The target is large ribosomal subunit protein bL21.

Target sequence: MSYAVIVTGGKQYKVAPGEYLKIEKLEIATGESVTFDRVLLVANGDDVNIGAPVVAGATVVAEVISQGRHDKVRIIKFRRRKHHMKRMGHRQWYTEIKITGIQA

Starting nanobody, numbered sequentially along its chain: QVQLQESGGGLVQAGGSLRLSCTTSGFTSDDYLLSWFRQAPGEEREFVGAIFTRSGKTYYADSVKGRFTISRDNAKNTFYLQMNSLKTEDTAVYYCAALDLSLPSGSPEPLKSYWGQGTQVTVSS

The two are predicted to dock like this:
């Protein structure tokens, strides 16, 4: 049971091989690989490497699956959803990735 | 709301000992990585050590192994950094931090992290 914690877009994500997640948009084409070199920790069962601030030499490799936008989150009590449909550019963009490996 | 507060910093002579405390509140799970970091002026923040709340397992930076020990007192919602055999290079602002690990891997939301305000430790020769 291996996982890593990566930093991308100023945010921290817990990831494992084979998993999908949506992160802050990256300018990388669908189908291409991305490598995350800011890895705060890597856990392999009981063996944990904790970085200071990052684990030296550790990377997480992923494939870009899609580029998209998050659904609107209603942050007020009135028709922001209807209003938001007219403001498509205000939705947060994301990149969906598939984690292909953790190399520590 | 998760809050952390450090205490116990001060001035100590080289070779001496000091215990820092981090009082925690508002934890929503039992799955946190509780850490100590330090930062000297003009330097990057440096990892000192950590404890996993669920397993109790501890980890230390090489520079402090054998000299520093992390422990917890769950009844007081506090974890500690016992610093022994202090050196002048241990002089820094020490921060406690918590990383919430309770989300499953692959969760669309980022992990939440929380930081204390810092406490000064000064080791004189």

All structures and binding outcomes here come from computation, and none has been measured.

Problem: Trial 1 makes four substitutions in the binder's CDR3 loop: L99→F, L103→W, P104→L and S105→F. How does it compare with the starting design?

Solution: It is predicted to impair binding greatly, so the starting design remains the current lead. S105 lies against target K14 and V15 and hydrogen-bonds to E19, while the other three only graze the target. Phenylalanine cannot make that bond, but the variant has no reliable pose, leaving the cause uncertain.

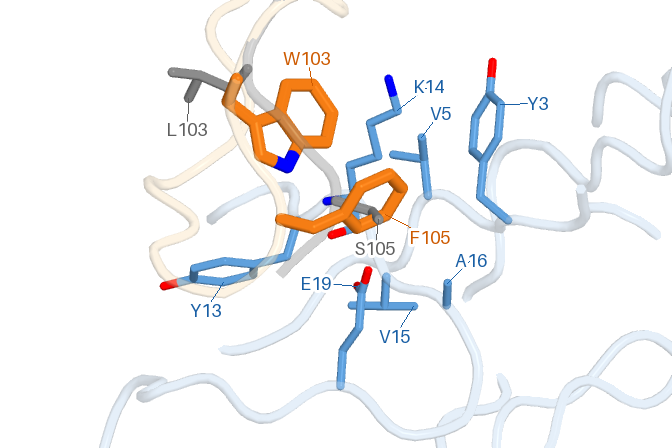
S105→F and L103→W are laid onto the earlier pose, with old side chains gray, new ones orange, and target residues including K14, V15 and E19 blue. Dashes in these pictures mark polar contacts in a single prediction; the discussion ignores those that don't recur across predictions.

Problem: Trial 2 combines F52→V in CDR2 with S105→R, G106→Y and P110→W in CDR3. What happens?

Solution: The variant is inferior by the score and is dropped. In the current lead, F52 meets target V48, S105 and G106 engage target K14 and E19, and P110 rests on target K11 and Y13. Three bulkier side chains may crowd CDR3, though the variant cannot be placed confidently.

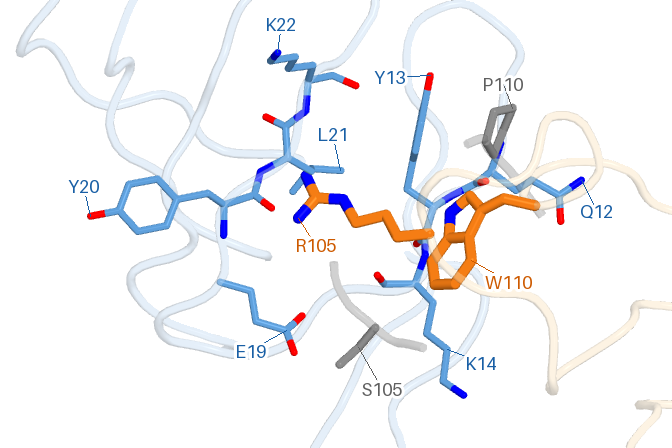
S105→R and P110→W are overlaid on the earlier pose near target Y13, K14 and E19.

Problem: What follows from trial 3, with K57→Y in CDR2 and L103→W in CDR3?

Solution: The pair is predicted to impair binding and is not kept. K57 hydrogen-bonds to the backbone of target D46, and L103 brushes target K14. Where the two aromatic replacements would sit is unclear, so neither can be blamed.

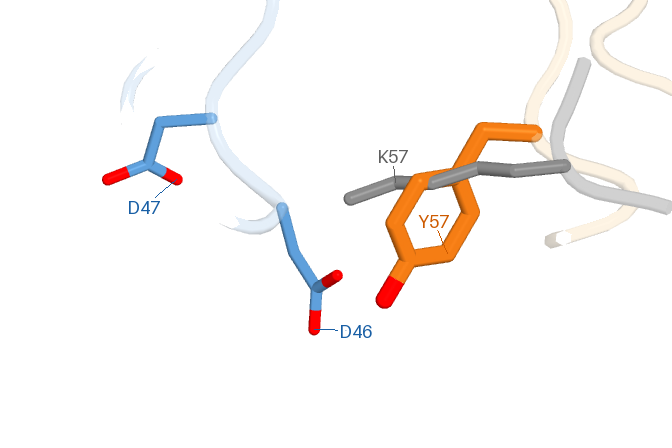
K57→Y is shown beside target D46 and D47.

Problem: Trial 4 pairs F52→L in CDR2 with K112→S in CDR3. How does it fare?

Solution: By the score it is about level, and the current lead stays. Leucine touches target V48 more lightly than phenylalanine, and position 112 has no stable partner either way. The pose shifts, trading contacts: binder L33, for example, moves from target I50 to L41, and binder F37 meets target Q12 while binder K57 loses its hydrogen bond.

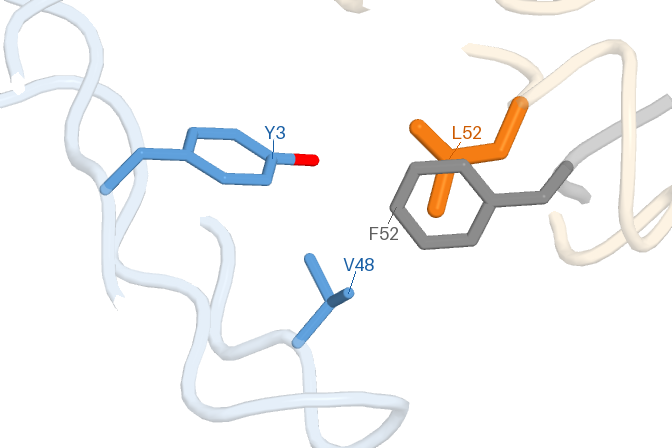
F52→L appears with target Y3 and V48.

Problem: In trial 5, the only substitution is S113→Y in CDR3. What is its effect?

Solution: It is predicted to improve binding and joins the current lead. Serine grazes target Q12, whereas tyrosine also reaches target L40. The larger ring may cover more surface, although such light contacts explain little.

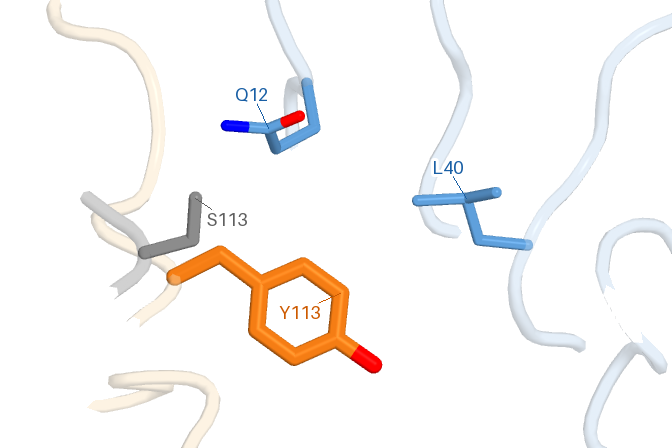
S113→Y is drawn with target Q12 and L40.

Problem: Trial 6 brings Y59→L in CDR2 together with L103→P, P104→S and P110→M in CDR3. What results?

Solution: The variant is far inferior by the score and is discarded. In the current lead, Y59 hydrogen-bonds to the backbone of target D46 and lies against V48 and I50. The L103 backbone bonds to target K14, which P104 grazes, and P110 sits on target K11 and Y13. Leucine lacks tyrosine's hydroxyl and proline restricts the backbone, but without a dependable pose these are only possible causes.

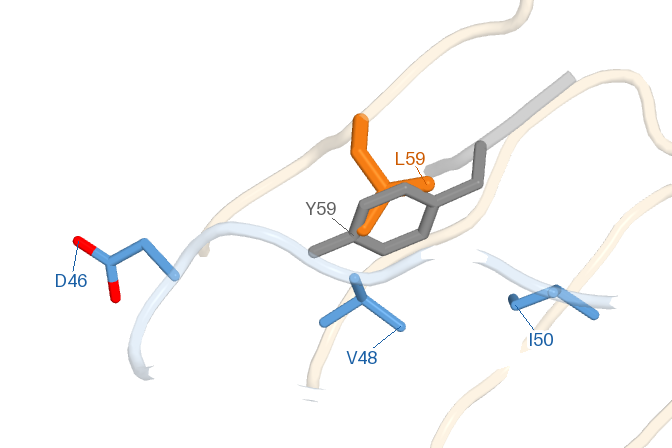
Y59→L is shown among target D46, V48 and I50.

Problem: How do K57→S in CDR2 and G106→S in CDR3 perform in trial 7?

Solution: Together they are predicted to impair binding severely, and neither is retained. K57 rests against target D46, while the G106 backbone hydrogen-bonds to target K14 and E19. Serine might shorten the first contact or disturb the loop at the second, but the variant's placement is unresolved.

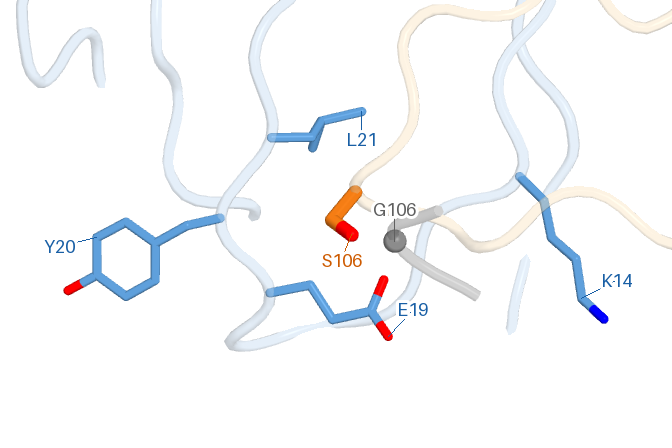
G106→S appears near target K14, E19, Y20 and L21.

Problem: Trial 8 combines F52→L in CDR2 with P108→D in CDR3. Where does it stand?

Solution: It is superior by the score, and both substitutions enter the current lead. Leucine preserves the contact with target V48. P108 only skims target Y13 and L21, whereas aspartate lies against target K22 and hydrogen-bonds to its backbone. An acidic group plausibly suits this lysine's surroundings, though the trial does not separate the two substitutions.

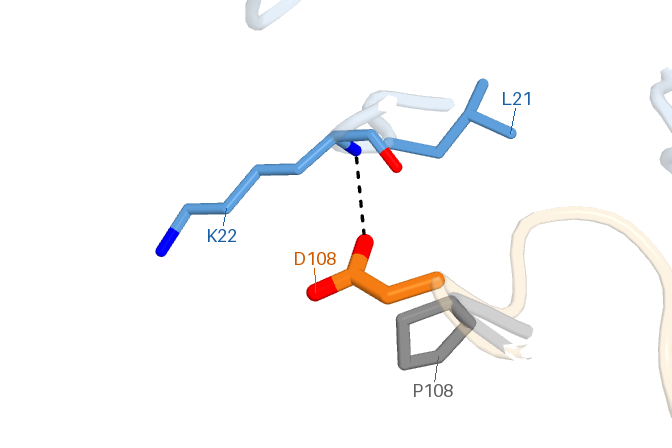
P108→D is drawn beside target L21 and K22.

Problem: What does L103→Q in CDR3 do alone, in trial 9?

Solution: Predicted binding is essentially unchanged, so leucine stays. Both residues hydrogen-bond to target K14 through their backbone, which may be why this exchange of side chains matters little.

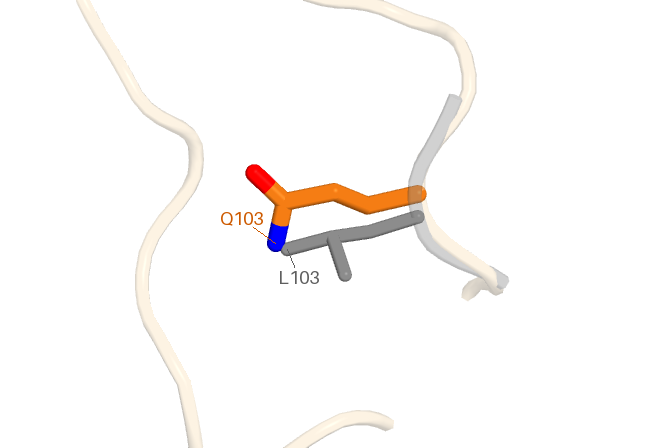
L103→Q is shown with no target residue near enough to draw.

Problem: Trial 10 makes L103→Q along with S55→T in CDR2. What is the outcome?

Solution: The variant is comparable by the score and is not adopted. Position 55 has no lasting target contact before or after, and position 103 keeps its backbone bond. Binder R54 gains a salt bridge to target D46, without evident net benefit.

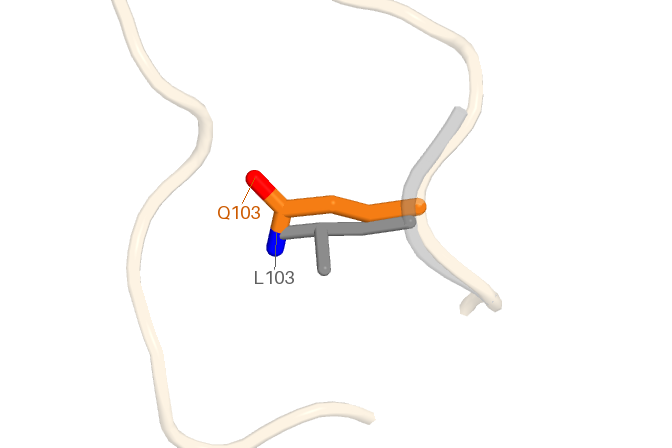
L103→Q appears without any target residue in drawing range.

Problem: Trial 11 alters CDR3 with S105→G, D108→S, L111→V and Y113→F. How does it compare?

Solution: The set is predicted to impair binding sharply and is rejected. Glycine loses serine's hydrogen bond to target E19 and its close fit against K14 and V15. S108 still bonds to the backbone of target K22 but no longer nestles against that residue. V111 keeps its backbone bond to target Q12 but falls short of V5, and F113 loses tyrosine's hold on target Q12. All four side chains shrink, so the cost may be shared.

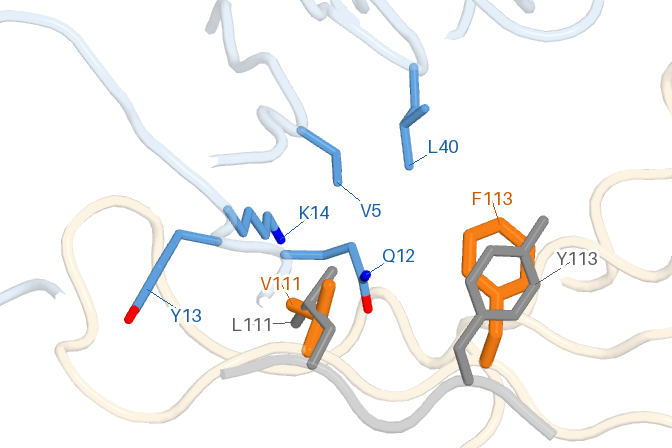
L111→V and Y113→F are shown with target V5, Q12, K14 and L40.

Problem: Trial 12 joins L33→I in CDR1 to L103→Q, P104→E and Y113→E in CDR3. What happens?

Solution: The combination is predicted to improve binding, and all four pass into the current lead. Isoleucine keeps leucine's contact with target I50 and adds L41, so its branching may suit this hydrophobic patch. Q103 retains the backbone bond to target K14, E104 grazes K14 as proline does, and E113 touches target Q12 more lightly than tyrosine. No single substitution can be credited.

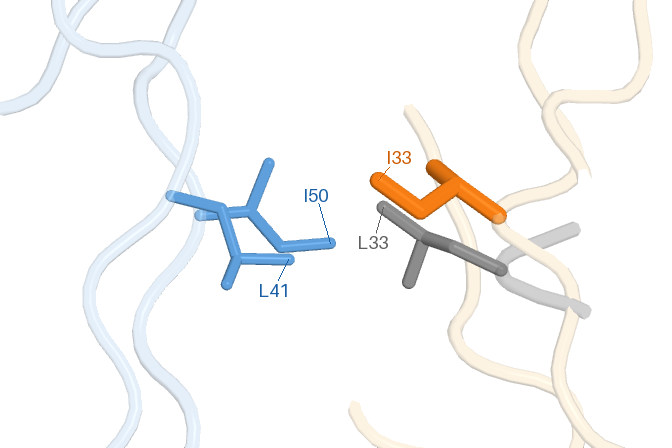
L33→I is drawn with target L41 and I50.

Problem: Trial 13 makes G106→S by itself in CDR3. What is the result?

Solution: By the score it is far inferior, so glycine remains. Serine keeps the backbone bond to target K14, still bonds to E19, and adds packing against E19 and a bond to the backbone of target A16. These contacts do not explain the loss. Perhaps the loop needs a backbone shape that only glycine adopts easily.

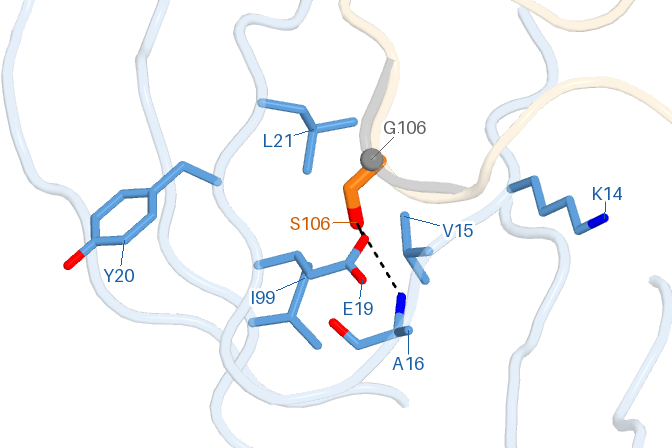
G106→S is shown near target K14, A16 and E19.

Problem: How does trial 14 fare, with L52→V in CDR2 and P110→W in CDR3?

Solution: It is predicted to impair binding, and the current lead holds. The shorter valine loosens contact with target V48 and I50, while tryptophan, like proline, lies on target K11 and Y13. Binder framework residue F47 also loses contact with target P53. This trial alone cannot assign the cost.

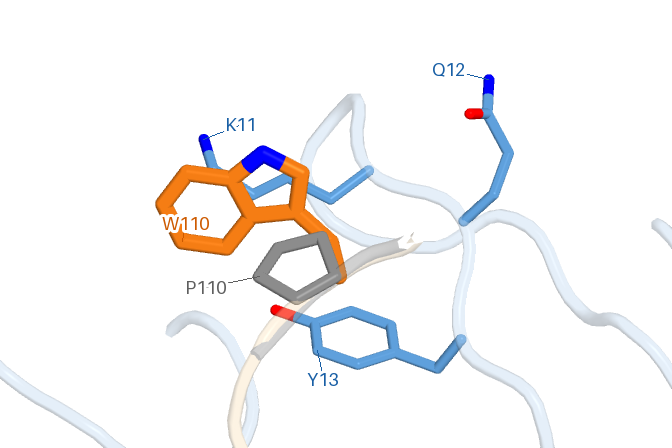
P110→W appears against target K11, Q12 and Y13.

Problem: Trial 15 introduces G106→I in CDR3. What follows?

Solution: The variant is far inferior by the score and is set aside. Glycine's backbone bonds to target K14 and E19 give way to faint contacts with E19 and Y20. Binder S105 loses target V15, although binder L111 gains target Y13. As with serine, the added side chain probably strains the loop.

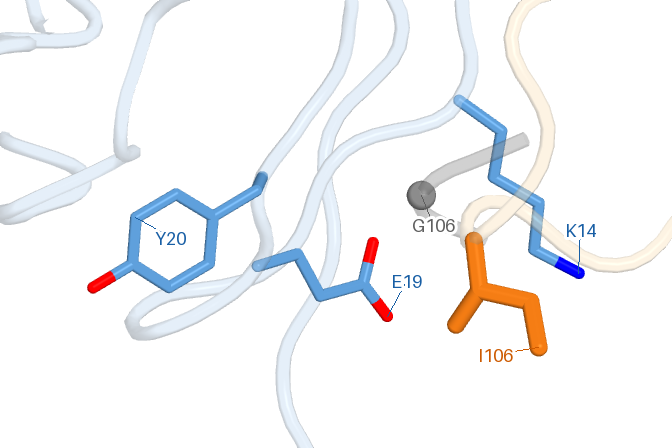
G106→I is drawn with target K14, E19 and Y20.

Problem: What does L52→V in CDR2 do on its own, in trial 16?

Solution: It leaves predicted binding about the same, and leucine is kept. Here valine fits against target V48 and I50 as leucine does. This suggests that the loss in trial 14 comes from P110→W, alone or in combination with valine.

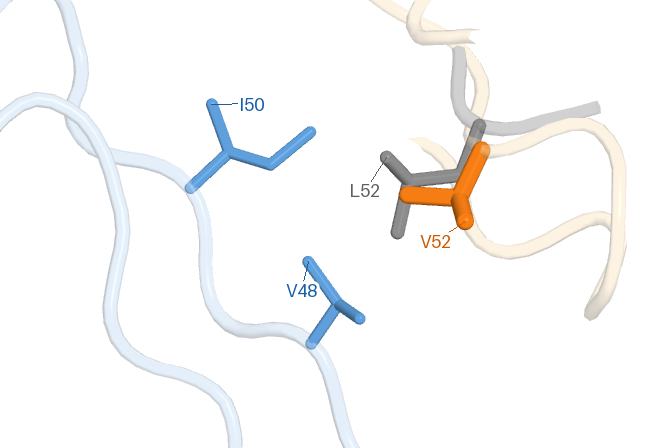
L52→V is shown beside target V48 and I50.

The best design overall comes from trial 12 and carries L33→I, F52→L, L103→Q, P104→E, P108→D and S113→E. It is far superior to the start by the score, and its interface is modelled with confidence.

Final sequence: QVQLQESGGGLVQAGGSLRLSCTTSGFTSDDYILSWFRQAPGEEREFVGAILTRSGKTYYADSVKGRFTISRDNAKNTFYLQMNSLKTEDTAVYYCAALDLSQESGSDEPLKEYWGQGTQVTVSS

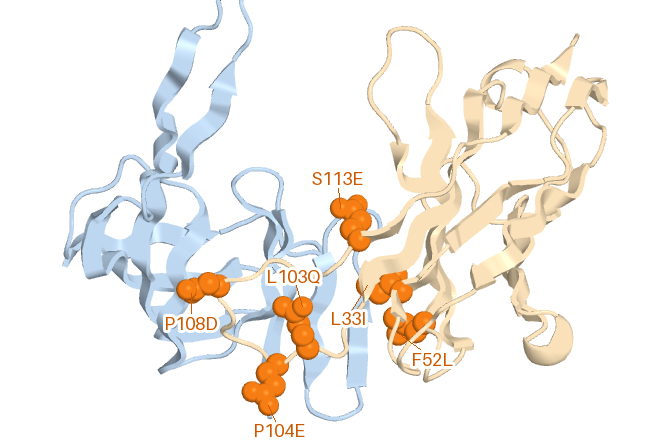
The final complex shows the target in pale blue, the binder in pale orange, and side chains that differ from the start as orange spheres.

Against this target, the predictions favor a CDR3 anchored by backbone hydrogen bonds, from binder positions 101, 103 and 106 to target K14 and from 111 to target Q12. They favor glycine at 106, a small hydrogen-bonding serine at 105 facing target E19, aspartate at 108 beside target K22, proline at 110 on target K11 and Y13, and leucine at 111 reaching target V5. Of these preferences, only glycine rests on single substitutions.

They also favor covering the target's hydrophobic L41, V48, I50, A52 and P53 with the binder's aliphatic I33 and L52 and aromatic F47 and Y59. Binder position 52 tolerates valine, and 103 takes leucine or glutamine. What they most clearly disfavor is a side chain at 106, followed more tentatively by tryptophan at 110, bulk at 105, and trimming several CDR3 contact residues at once.